An antibody Fv against a cyanobacterial tetratricopeptide repeat protein

A glutamate with another glutamate one helical turn away on either side marks this site on a tetratricopeptide repeat protein from Cyanophyceae. The binder is an antibody Fv, numbered sequentially along each chain. All structures and changes in binding here are predictions, not measurements.

Target: MHCLAIIYANQGDVEKAIAFYQQSLELKEKIGDVQGKTATFAMLGQLLAAQGDFDQALNYLQQSLKILQHLRSPDAEIVKEIIAEVEQMDGDRKFARGI

Starting design: VH: EVQLVESGGGLIQPGGSLRLSCAASGLTVSDRSMHWVRQAPGKGLEWVSVLGTEGSTRYADSVKGRFTISRNNSKNTLYLQMNSLRAEDTAIYYCARLFFLAFGSWGQGTLVTVSS VL: DIQMTQSPSSVSASVGDRVTITCRASQGSYYGLAWYQQKPGKAPQLLIYAASKLQSGVPPRFSGSGSGTDFTLTITSLQPEDFASYYCQQIVFLGLATFGGGTKVEIK

Here is the predicted structure of the unmutated complex.
Amino acid sequence: MHCLAIIYANQGDVEKAIAFYQQSLELKEKIGDVQGKTATFAMLGQLLAAQGDFDQALNYLQQSLKILQHLRSPDAEIVKEIIAEVEQMDGDRKFARGI
Amino acid sequence: EVQLVESGGGLIQPGGSLRLSCAASGLTVSDRSMHWVRQAPGKGLEWVSVLGTEGSTRYADSVKGRFTISRNNSKNTLYLQMNSLRAEDTAIYYCARLFFLAFGSWGQGTLVTVSS
Amino acid sequence: DIQMTQSPSSVSASVGDRVTITCRASQGSYYGLAWYQQKPGKAPQLLIYAASKLQSGVPPRFSGSGSGTDFTLTITSLQPEDFASYYCQQIVFLGLATFGGGTKVEIK
């Protein structure tokens, strides 16, 4: 069964996408789909970062990273890269706002 | 500002070897996954390879076993070693930097022509 | 593996026209989908990431949307500088990238 990604340009679409991924995460926890959980956390993190919610984005990305590191998955490198990008964007935003 | 500058392209005979370089400024090549993307004349874009920040590599099926991606951190430079070149490897080769699972920065490319 | 089917392969249009380019993934996308503009003799440039987020400096006449396996790039009022080739791109399963076949937008 394929997971459908919903990608949106406005606030209402973002809320629907977040709810969709939260529901997917709950199902993956129930069935023990550890790799599916890591993908869902990474997708949630990327969506939130694209909307400027860097704190929640990093929270989900770190959860994905923790699982991937435990599994010794090479995908951990990609998630670390996304985290580094979000951290830089967060730091740049805070600097521009007033140090 | 991120800048990526490819070099090392040229004319080579089938079966030959060539090493491409991508000199980076505005970022450290070891802090970002770096990619090669190619474009045959008059054709679309084709992803070639990635080097992850911790050294993992992946390759398109069309180049596995013939191409090797690497970097030199002290020179801040990405490389693509191309061996056993074929006519279908003729393309402009771009290096690119990942940004939210997209390529936010591109070099201007270097042309590789594989012809008798 | 994920295949991206992009259509049309070319479109002939006039300044001021609305142009829509579609990209269909062979499977549902978990990750951001990106759109690139490439002018002749130049490297591609990122237009849209995360399917709908405009890259800095991209004019608002460009928009991206999509759901499930179908994604669109829309130019609401075509300008002379928009005559170019356009590519969609998706990353599947962290680290693998796939491009659509491209759409050439030509002046009528």
């Amino acid at each position: 069964m394929h997971c459908l990604a919903i990608i949106y340009a406005n606030q209402g679409d973002v809320e629907k996408a977040i709810a969709f991924y939260q529901q997917s995460l709950e199902l993956k926890e129930k069935i023990g789909d550890v790799q599916g959980k890591t993908a869902t956390f990474a997708m949630l993190g990327q969506l939130l970062a694209a909307q400027g919610d860097f704190d929640q984005a990093l929270n989900y990305l770190q959860q994905s990273l923790k699982i991937l590191q435990h599994l010794r998955s090479p995908d951990a490198e990609i998630v670390k890269e996304i985290i580094a990008e979000v951290e830089q964007m967060d730091g740049d935003r805070k600097f521009a706002r007033g140090i | 500002e991120v800048q990526l500058v490819e070099s090392g392209g040229g004319l080579i005979q089938p079966g030959g070897s060539l090493r491409l370089s991508c000199a980076a400024s505005g970022l450290t090549v070891s802090d970002r996954s770096m990619h090669w993307v190619r474009q045959a004349p008059g054709k679309g874009l084709e992803w070639v390879s990635v080097l992850g920040t911790e050294g993992s590599t992946r390759y398109a099926d069309s180049v596995k076993g013939r191409f090797t991606i690497s970097r030199n951190n002290s020179k801040n430079t990405l490389y693509l070693q191309m061996n056993s070149l074929r006519a279908e490897d003729t393309a402009i080769y771009y290096c690119a930097r990942l940004f939210f699972l997209a390529f936010g920065s591109w070099g201007q490319g270097t042309l590789v022509t594989v012809s008798s | 593996d994920i295949q991206m089917t992009q259509s049309p392969s070319s479109v002939s249009a006039s300044v001021g026209d609305r142009v829509t380019i579609t990209c269909r993934a062979s499977q549902g996308s978990y990750y951001g989908l990106a759109w690139y503009q490439q002018k002749p003799g130049k490297a591609p440039q990122l237009l849209i990431y995360a399917a709908s987020k405009l890259q800095s400096g991209v004019p608002p006449r460009f928009s991206g949307s999509g759901s499930g396996t179908d994604f669109t790039l829309t130019i609401t009022s075509l300008q002379p500088e928009d005559f170019a080739s356009y590519y969609c791109q998706q990353i599947v399963f962290l680290g693998l990238a796939t491009f659509g076949g491209g759409t050439k937008v030509e002046i009528k």

That central residue is the target's Glu81, flanked by Glu77 and Glu85. At the start, heavy-chain Ser33 hydrogen-bonds to Glu81, while heavy-chain Arg32 and Arg97 form salt bridges with Glu85. CDR-H2 holds Glu77, and the hydrophobic tip of CDR-H3 lies against the target's Gln46, Ile82, Val86 and Met89. Each mutant is made from the running best and compared with it.

Bearing heavy-chain E54N + light-chain L33M, the binder is predicted to bind less strongly. Heavy-chain Glu54 sits uncomfortably near the target's Glu77 but also pairs with Lys80, a salt bridge asparagine cannot make. Light-chain Leu33 has no stable contact. The mutant cannot be placed reliably, so the cause stays uncertain.

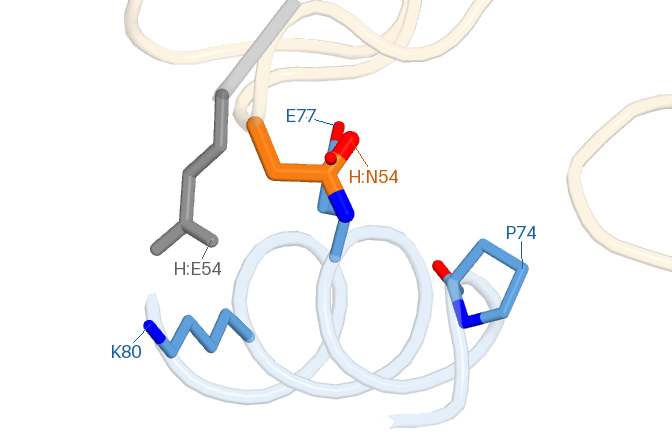
Heavy-chain E54N laid onto the earlier pose near Pro74, Glu77 and Lys80, with the old side chain gray, the new one orange and target residues blue. Each close-up shows one of several predicted models, with close polar atoms joined by dashes; the text counts only contacts that most of the models share.

Against the running best, heavy-chain T53K + light-chain G95A is predicted to make a poorer binder. Heavy-chain Thr53 hydrogen-bonds to Glu77 through backbone, and light-chain Gly95 grazes Ile78. Lysine might seem suited to this acidic surface, but the modelled placement is again too uncertain to explain the loss.

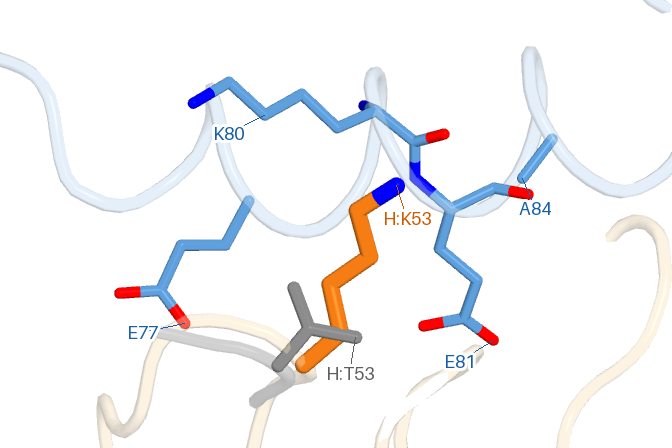
Heavy-chain T53K laid onto the earlier pose, with target Glu77, Lys80, Glu81 and Ala84.

Heavy-chain L98R + light-chain K53A yields a far tighter binder in the model. Where heavy-chain Leu98 only rested against Glu81, arginine forms a salt bridge with it and also lies along Ile78. Light-chain position 53 stays peripheral. The pose shifts, adding hydrogen bonds from heavy-chain Thr53 to Glu81 and from the heavy-chain Phe100 backbone to Glu85. Charge pairing is the likeliest explanation, though neither substitution is tested alone. Both are carried forward.

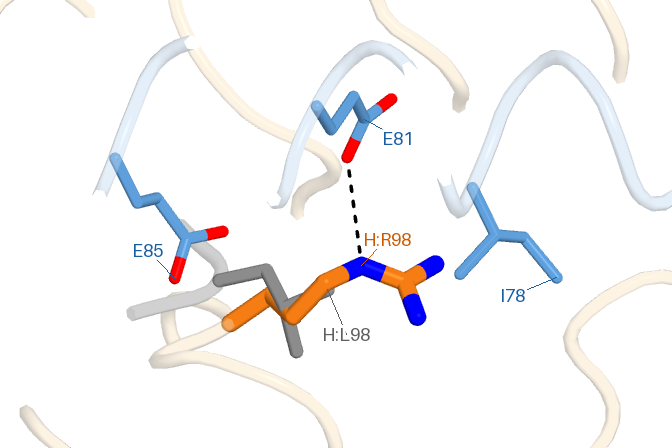
Heavy-chain L98R with target Ile78, Glu81 and Glu85.

In the calculations, heavy-chain F100M appears to boost binding. The phenylalanine spreads over the target's Gln46, Ile82, Glu85, Val86 and Met89, whereas methionine keeps to Gln46 and Met89 and retains the backbone hydrogen bond to Glu85. Lost contact hardly explains a gain, but a flexible chain may settle here more easily than a rigid ring. This becomes the running best.

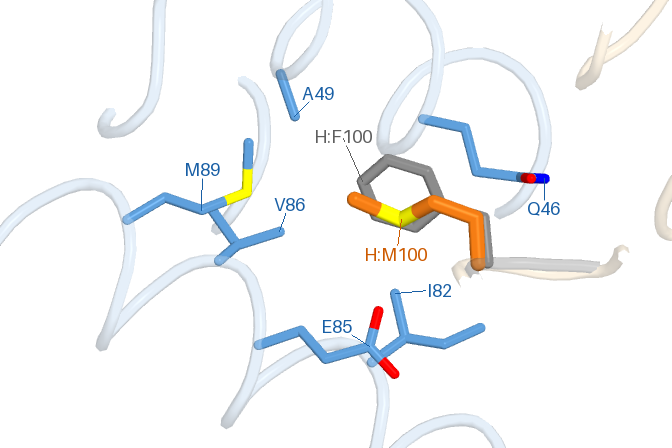
Heavy-chain F100M with target Gln46, Ala49, Ile82, Glu85, Val86 and Met89.

With heavy-chain R32E + light-chain Y49L, the binder is expected to hold the target less strongly. The charge reversal removes the salt bridge from heavy-chain Arg32 to Glu85, the pose shifts, and neighbouring Ser33 loses its hydrogen bonds to Glu81. Repulsion between carboxylates is a plausible cause, although light-chain position 49 also gives up its faint contact with the target's Gln46 and Ala50.

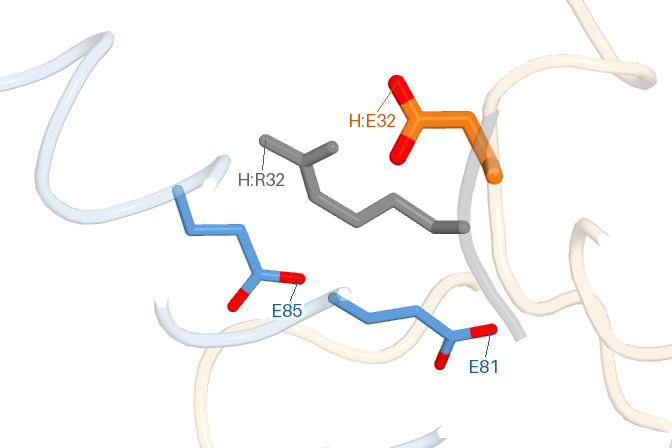
Heavy-chain R32E with target Glu81 and Glu85.

Light-chain A50H is predicted to leave a much poorer binder. The alanine, in CDR-L2, fits against the target's Gln46 and Leu47, and histidine keeps only Gln46. The pose moves, and despite new contacts elsewhere, heavy-chain Leu101 loses both Ile82 and its backbone hydrogen bond to Gln46. I infer that there is too little room for the ring.

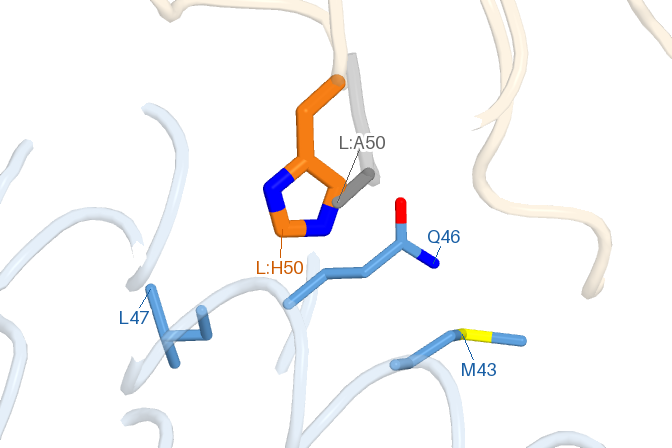
Light-chain A50H with target Met43, Gln46 and Leu47.

Light-chain F93L yields a binder computed to be about equivalent to the running best. Phenylalanine and leucine both rest on the target's Asp75, so this CDR-L3 contact seems not to need an aromatic ring. The substitution is set aside.

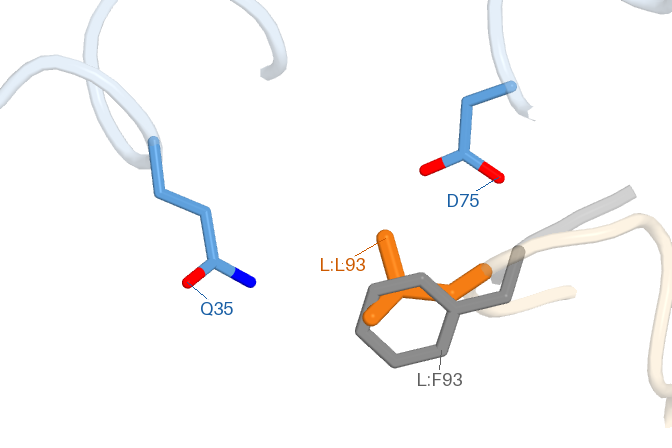
Light-chain F93L with target Gln35 and Asp75.

In the model, heavy-chain G52L + light-chain F93L appears to be neutral. Heavy-chain Gly52 only skims Glu77 and Glu81, while leucine reaches Ile78, and light-chain Leu93 adds Val79. However, heavy-chain Thr53, Glu54 and Ser56 all lose hydrogen bonds to Glu77. The new packing may simply offset that loss, and the running best stands.

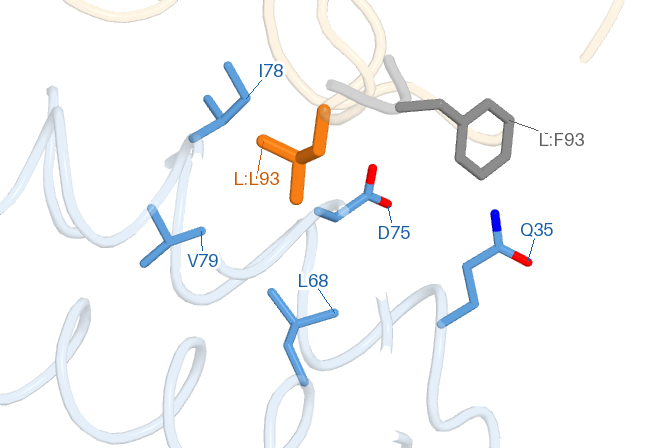
Light-chain F93L with target Gln35, Leu68, Asp75, Ile78 and Val79.

Carrying heavy-chain T53I + light-chain F93Y, the binder has essentially unchanged predicted strength. Isoleucine gives up the threonine hydroxyl's bond to Glu81 but keeps the backbone bonds to Glu77 and Glu81 and leans on both residues, suggesting that the hydroxyl is dispensable. Light-chain Tyr93 only brushes Asp75. Neither substitution is kept.

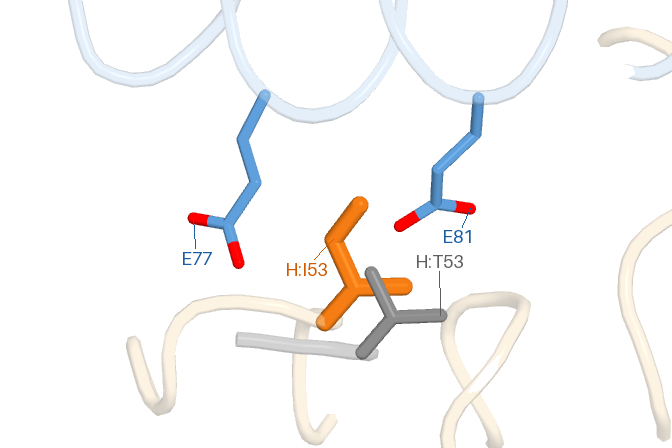
Heavy-chain T53I with target Glu77 and Glu81.

Against the running best, heavy-chain R58F + light-chain Y31Q is predicted to make little difference. Heavy-chain position 58 loses its contact with Pro74. In CDR-L1, glutamine lets go of Thr38 but keeps Ala39 and the backbone hydrogen bond to Gln46. The lost contacts seem to matter little, and the running best stays.

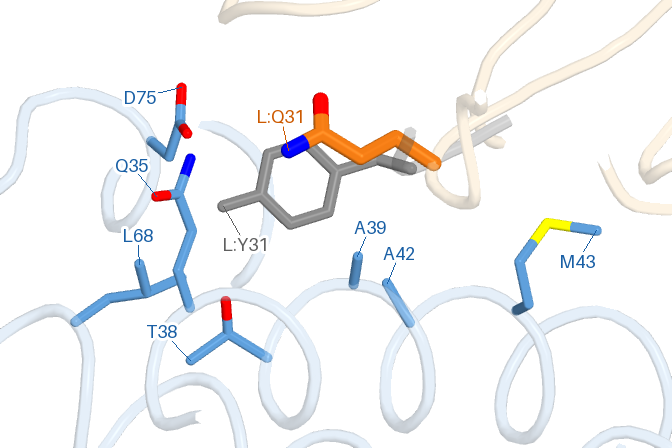
Light-chain Y31Q with target Gln35, Thr38, Ala39, Ala42, Met43, Leu68 and Asp75.

Heavy-chain G52F + E54I yields a looser binder in the prediction. Phenylalanine reaches Ile78, and isoleucine removes the like charge beside Glu77, but heavy-chain positions 53 and 54 both lose their backbone hydrogen bonds to Glu77. Leucine at position 52 also broke those bonds without a net penalty, so the extra cost may come from the larger ring or from losing Glu54.

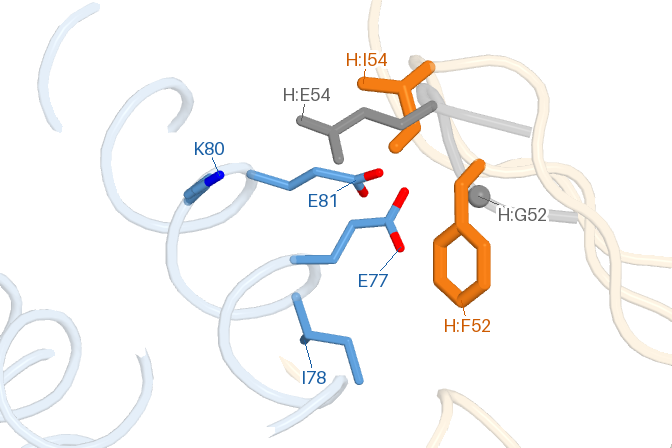
Heavy-chain G52F + E54I with target Glu77, Ile78, Lys80 and Glu81.

By the calculations, heavy-chain L101I + light-chain F93L appears to improve binding. Isoleucine preserves the leucine's contacts with Gln46 and Ile82, including the backbone hydrogen bond, and light-chain Leu93 now touches Ile78 as well as Asp75. Elsewhere, light-chain Tyr31 gains Ala42, Ser52 gains Val14 and Pro60 gains Ile7. Since F93L alone was neutral, the isoleucine or the combination is probably responsible, perhaps by seating the light chain more closely. Both are carried forward.

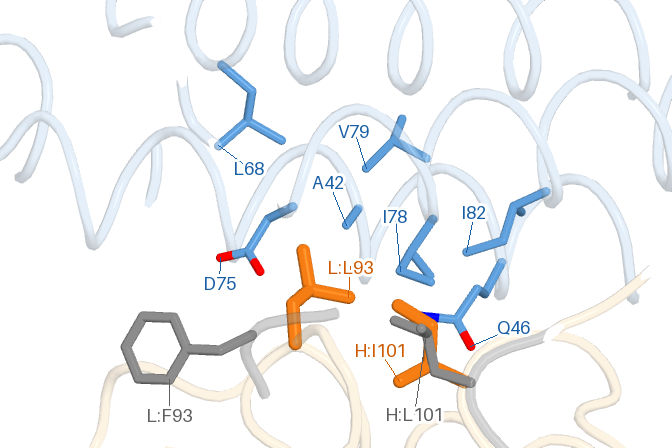
Heavy-chain L101I + light-chain F93L with target Ala42, Gln46, Leu68, Asp75, Ile78, Val79 and Ile82.

Bearing light-chain S29L + Y31K, the binder is predicted to bind far less strongly. Light-chain Tyr31 covers Thr38, Ala39 and Ala42 and bonds to Gln46 through backbone, and lysine trades all of this for Tyr21. Position 29 loses its slight contact with Gly36. The pose shifts, taking light-chain Ala50 off Leu47. A charge may suit this uncharged patch badly, but the leucine could also be responsible.

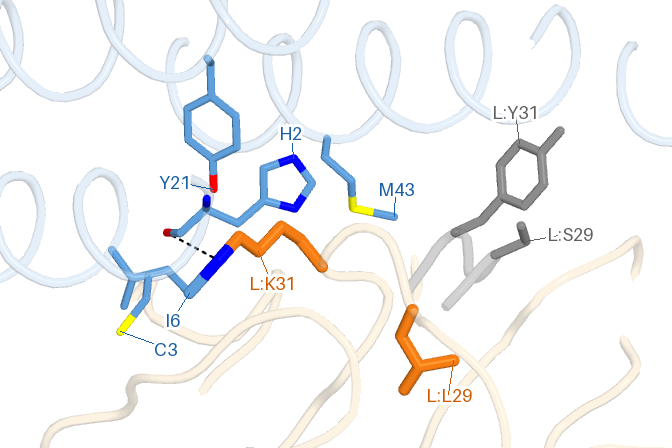
Light-chain S29L + Y31K, with the old binder laid onto the new pose, near target His2, Cys3, Ile6, Tyr21 and Met43.

Light-chain Y49L + L94V is expected to leave a much poorer binder than the running best. Valine abandons the leucine's contact with Ile78 for Pro74 and a backbone hydrogen bond to Asp75. Position 49 now only grazes Gln46, while light-chain Ala50 loses Gln46 and Pro60 loses Ile6 and Ile7. Both mutants containing Y49L fare worse, so this framework tyrosine may support the interface, but it is never changed alone.

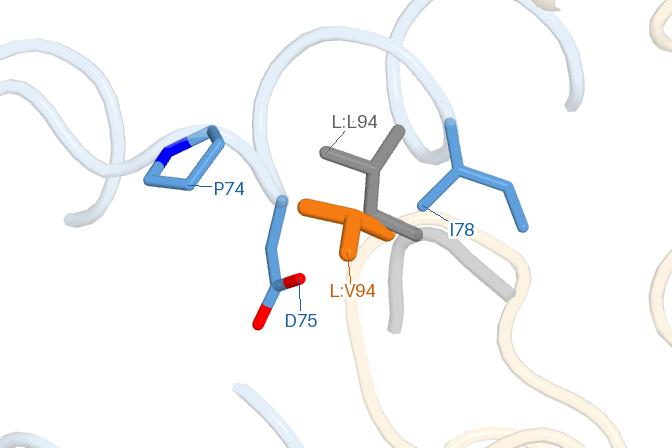
Light-chain L94V with target Pro74, Asp75 and Ile78.

Light-chain Y31S yields a binder modelled as roughly equal to the running best. Serine loses the ring's contacts with Thr38, Ala39 and Ala42 yet keeps the backbone hydrogen bond to Gln46, as glutamine did. That bond, absent in the lysine mutant, probably matters more than the ring. The tyrosine is retained.

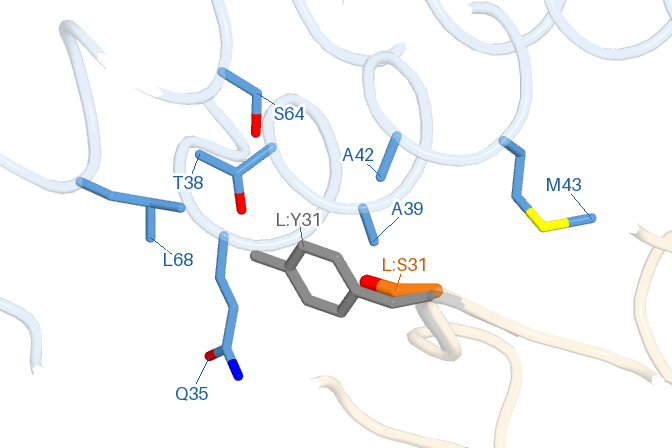
Light-chain Y31S with target Gln35, Thr38, Ala39, Ala42, Met43, Ser64 and Leu68.

The best design overall carries heavy-chain L98R + F100M + L101I and light-chain K53A + F93L. It is predicted to bind far better than the start, with a confidently modelled interface.

Final design: VH: EVQLVESGGGLIQPGGSLRLSCAASGLTVSDRSMHWVRQAPGKGLEWVSVLGTEGSTRYADSVKGRFTISRNNSKNTLYLQMNSLRAEDTAIYYCARRFMIAFGSWGQGTLVTVSS VL: DIQMTQSPSSVSASVGDRVTITCRASQGSYYGLAWYQQKPGKAPQLLIYAASALQSGVPPRFSGSGSGTDFTLTITSLQPEDFASYYCQQIVLLGLATFGGGTKVEIK

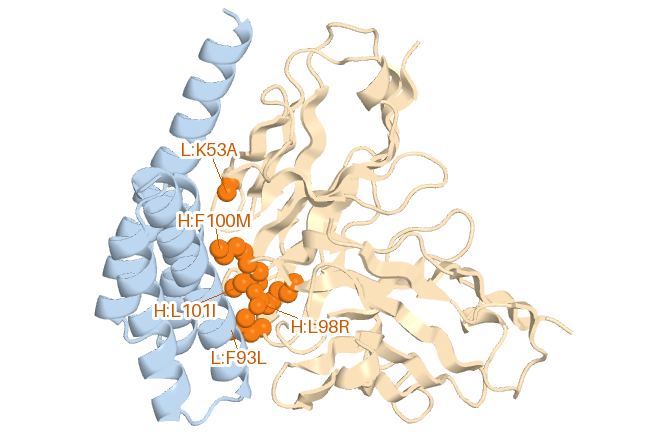
The final complex, with the target pale blue, the binder pale orange and side chains that differ from the start as orange spheres.

The predictions favor a binder that meets the target's Glu81 and Glu85 with arginines at heavy-chain positions 32 and 98, and holds Glu77 through hydrogen bonds from CDR-H2, with heavy-chain Gly52 and Glu54 left in place. Around the target's Gln46, Ile82 and Met89, they favor methionine at heavy-chain position 100 and isoleucine at 101. Gln46 also takes backbone hydrogen bonds from heavy-chain position 101 and light-chain position 31. Light-chain position 50 is best kept small against Leu47, and leucines at light-chain 93 and 94 cover Ile78, although 93 tolerates aromatics too.

The clearest thing to avoid is bulk at light-chain position 50. On the weaker evidence of paired substitutions, the predictions also discourage an acid at heavy-chain 32, lysine at heavy-chain 53 or light-chain 31, and shortening light-chain Tyr49 or Leu94.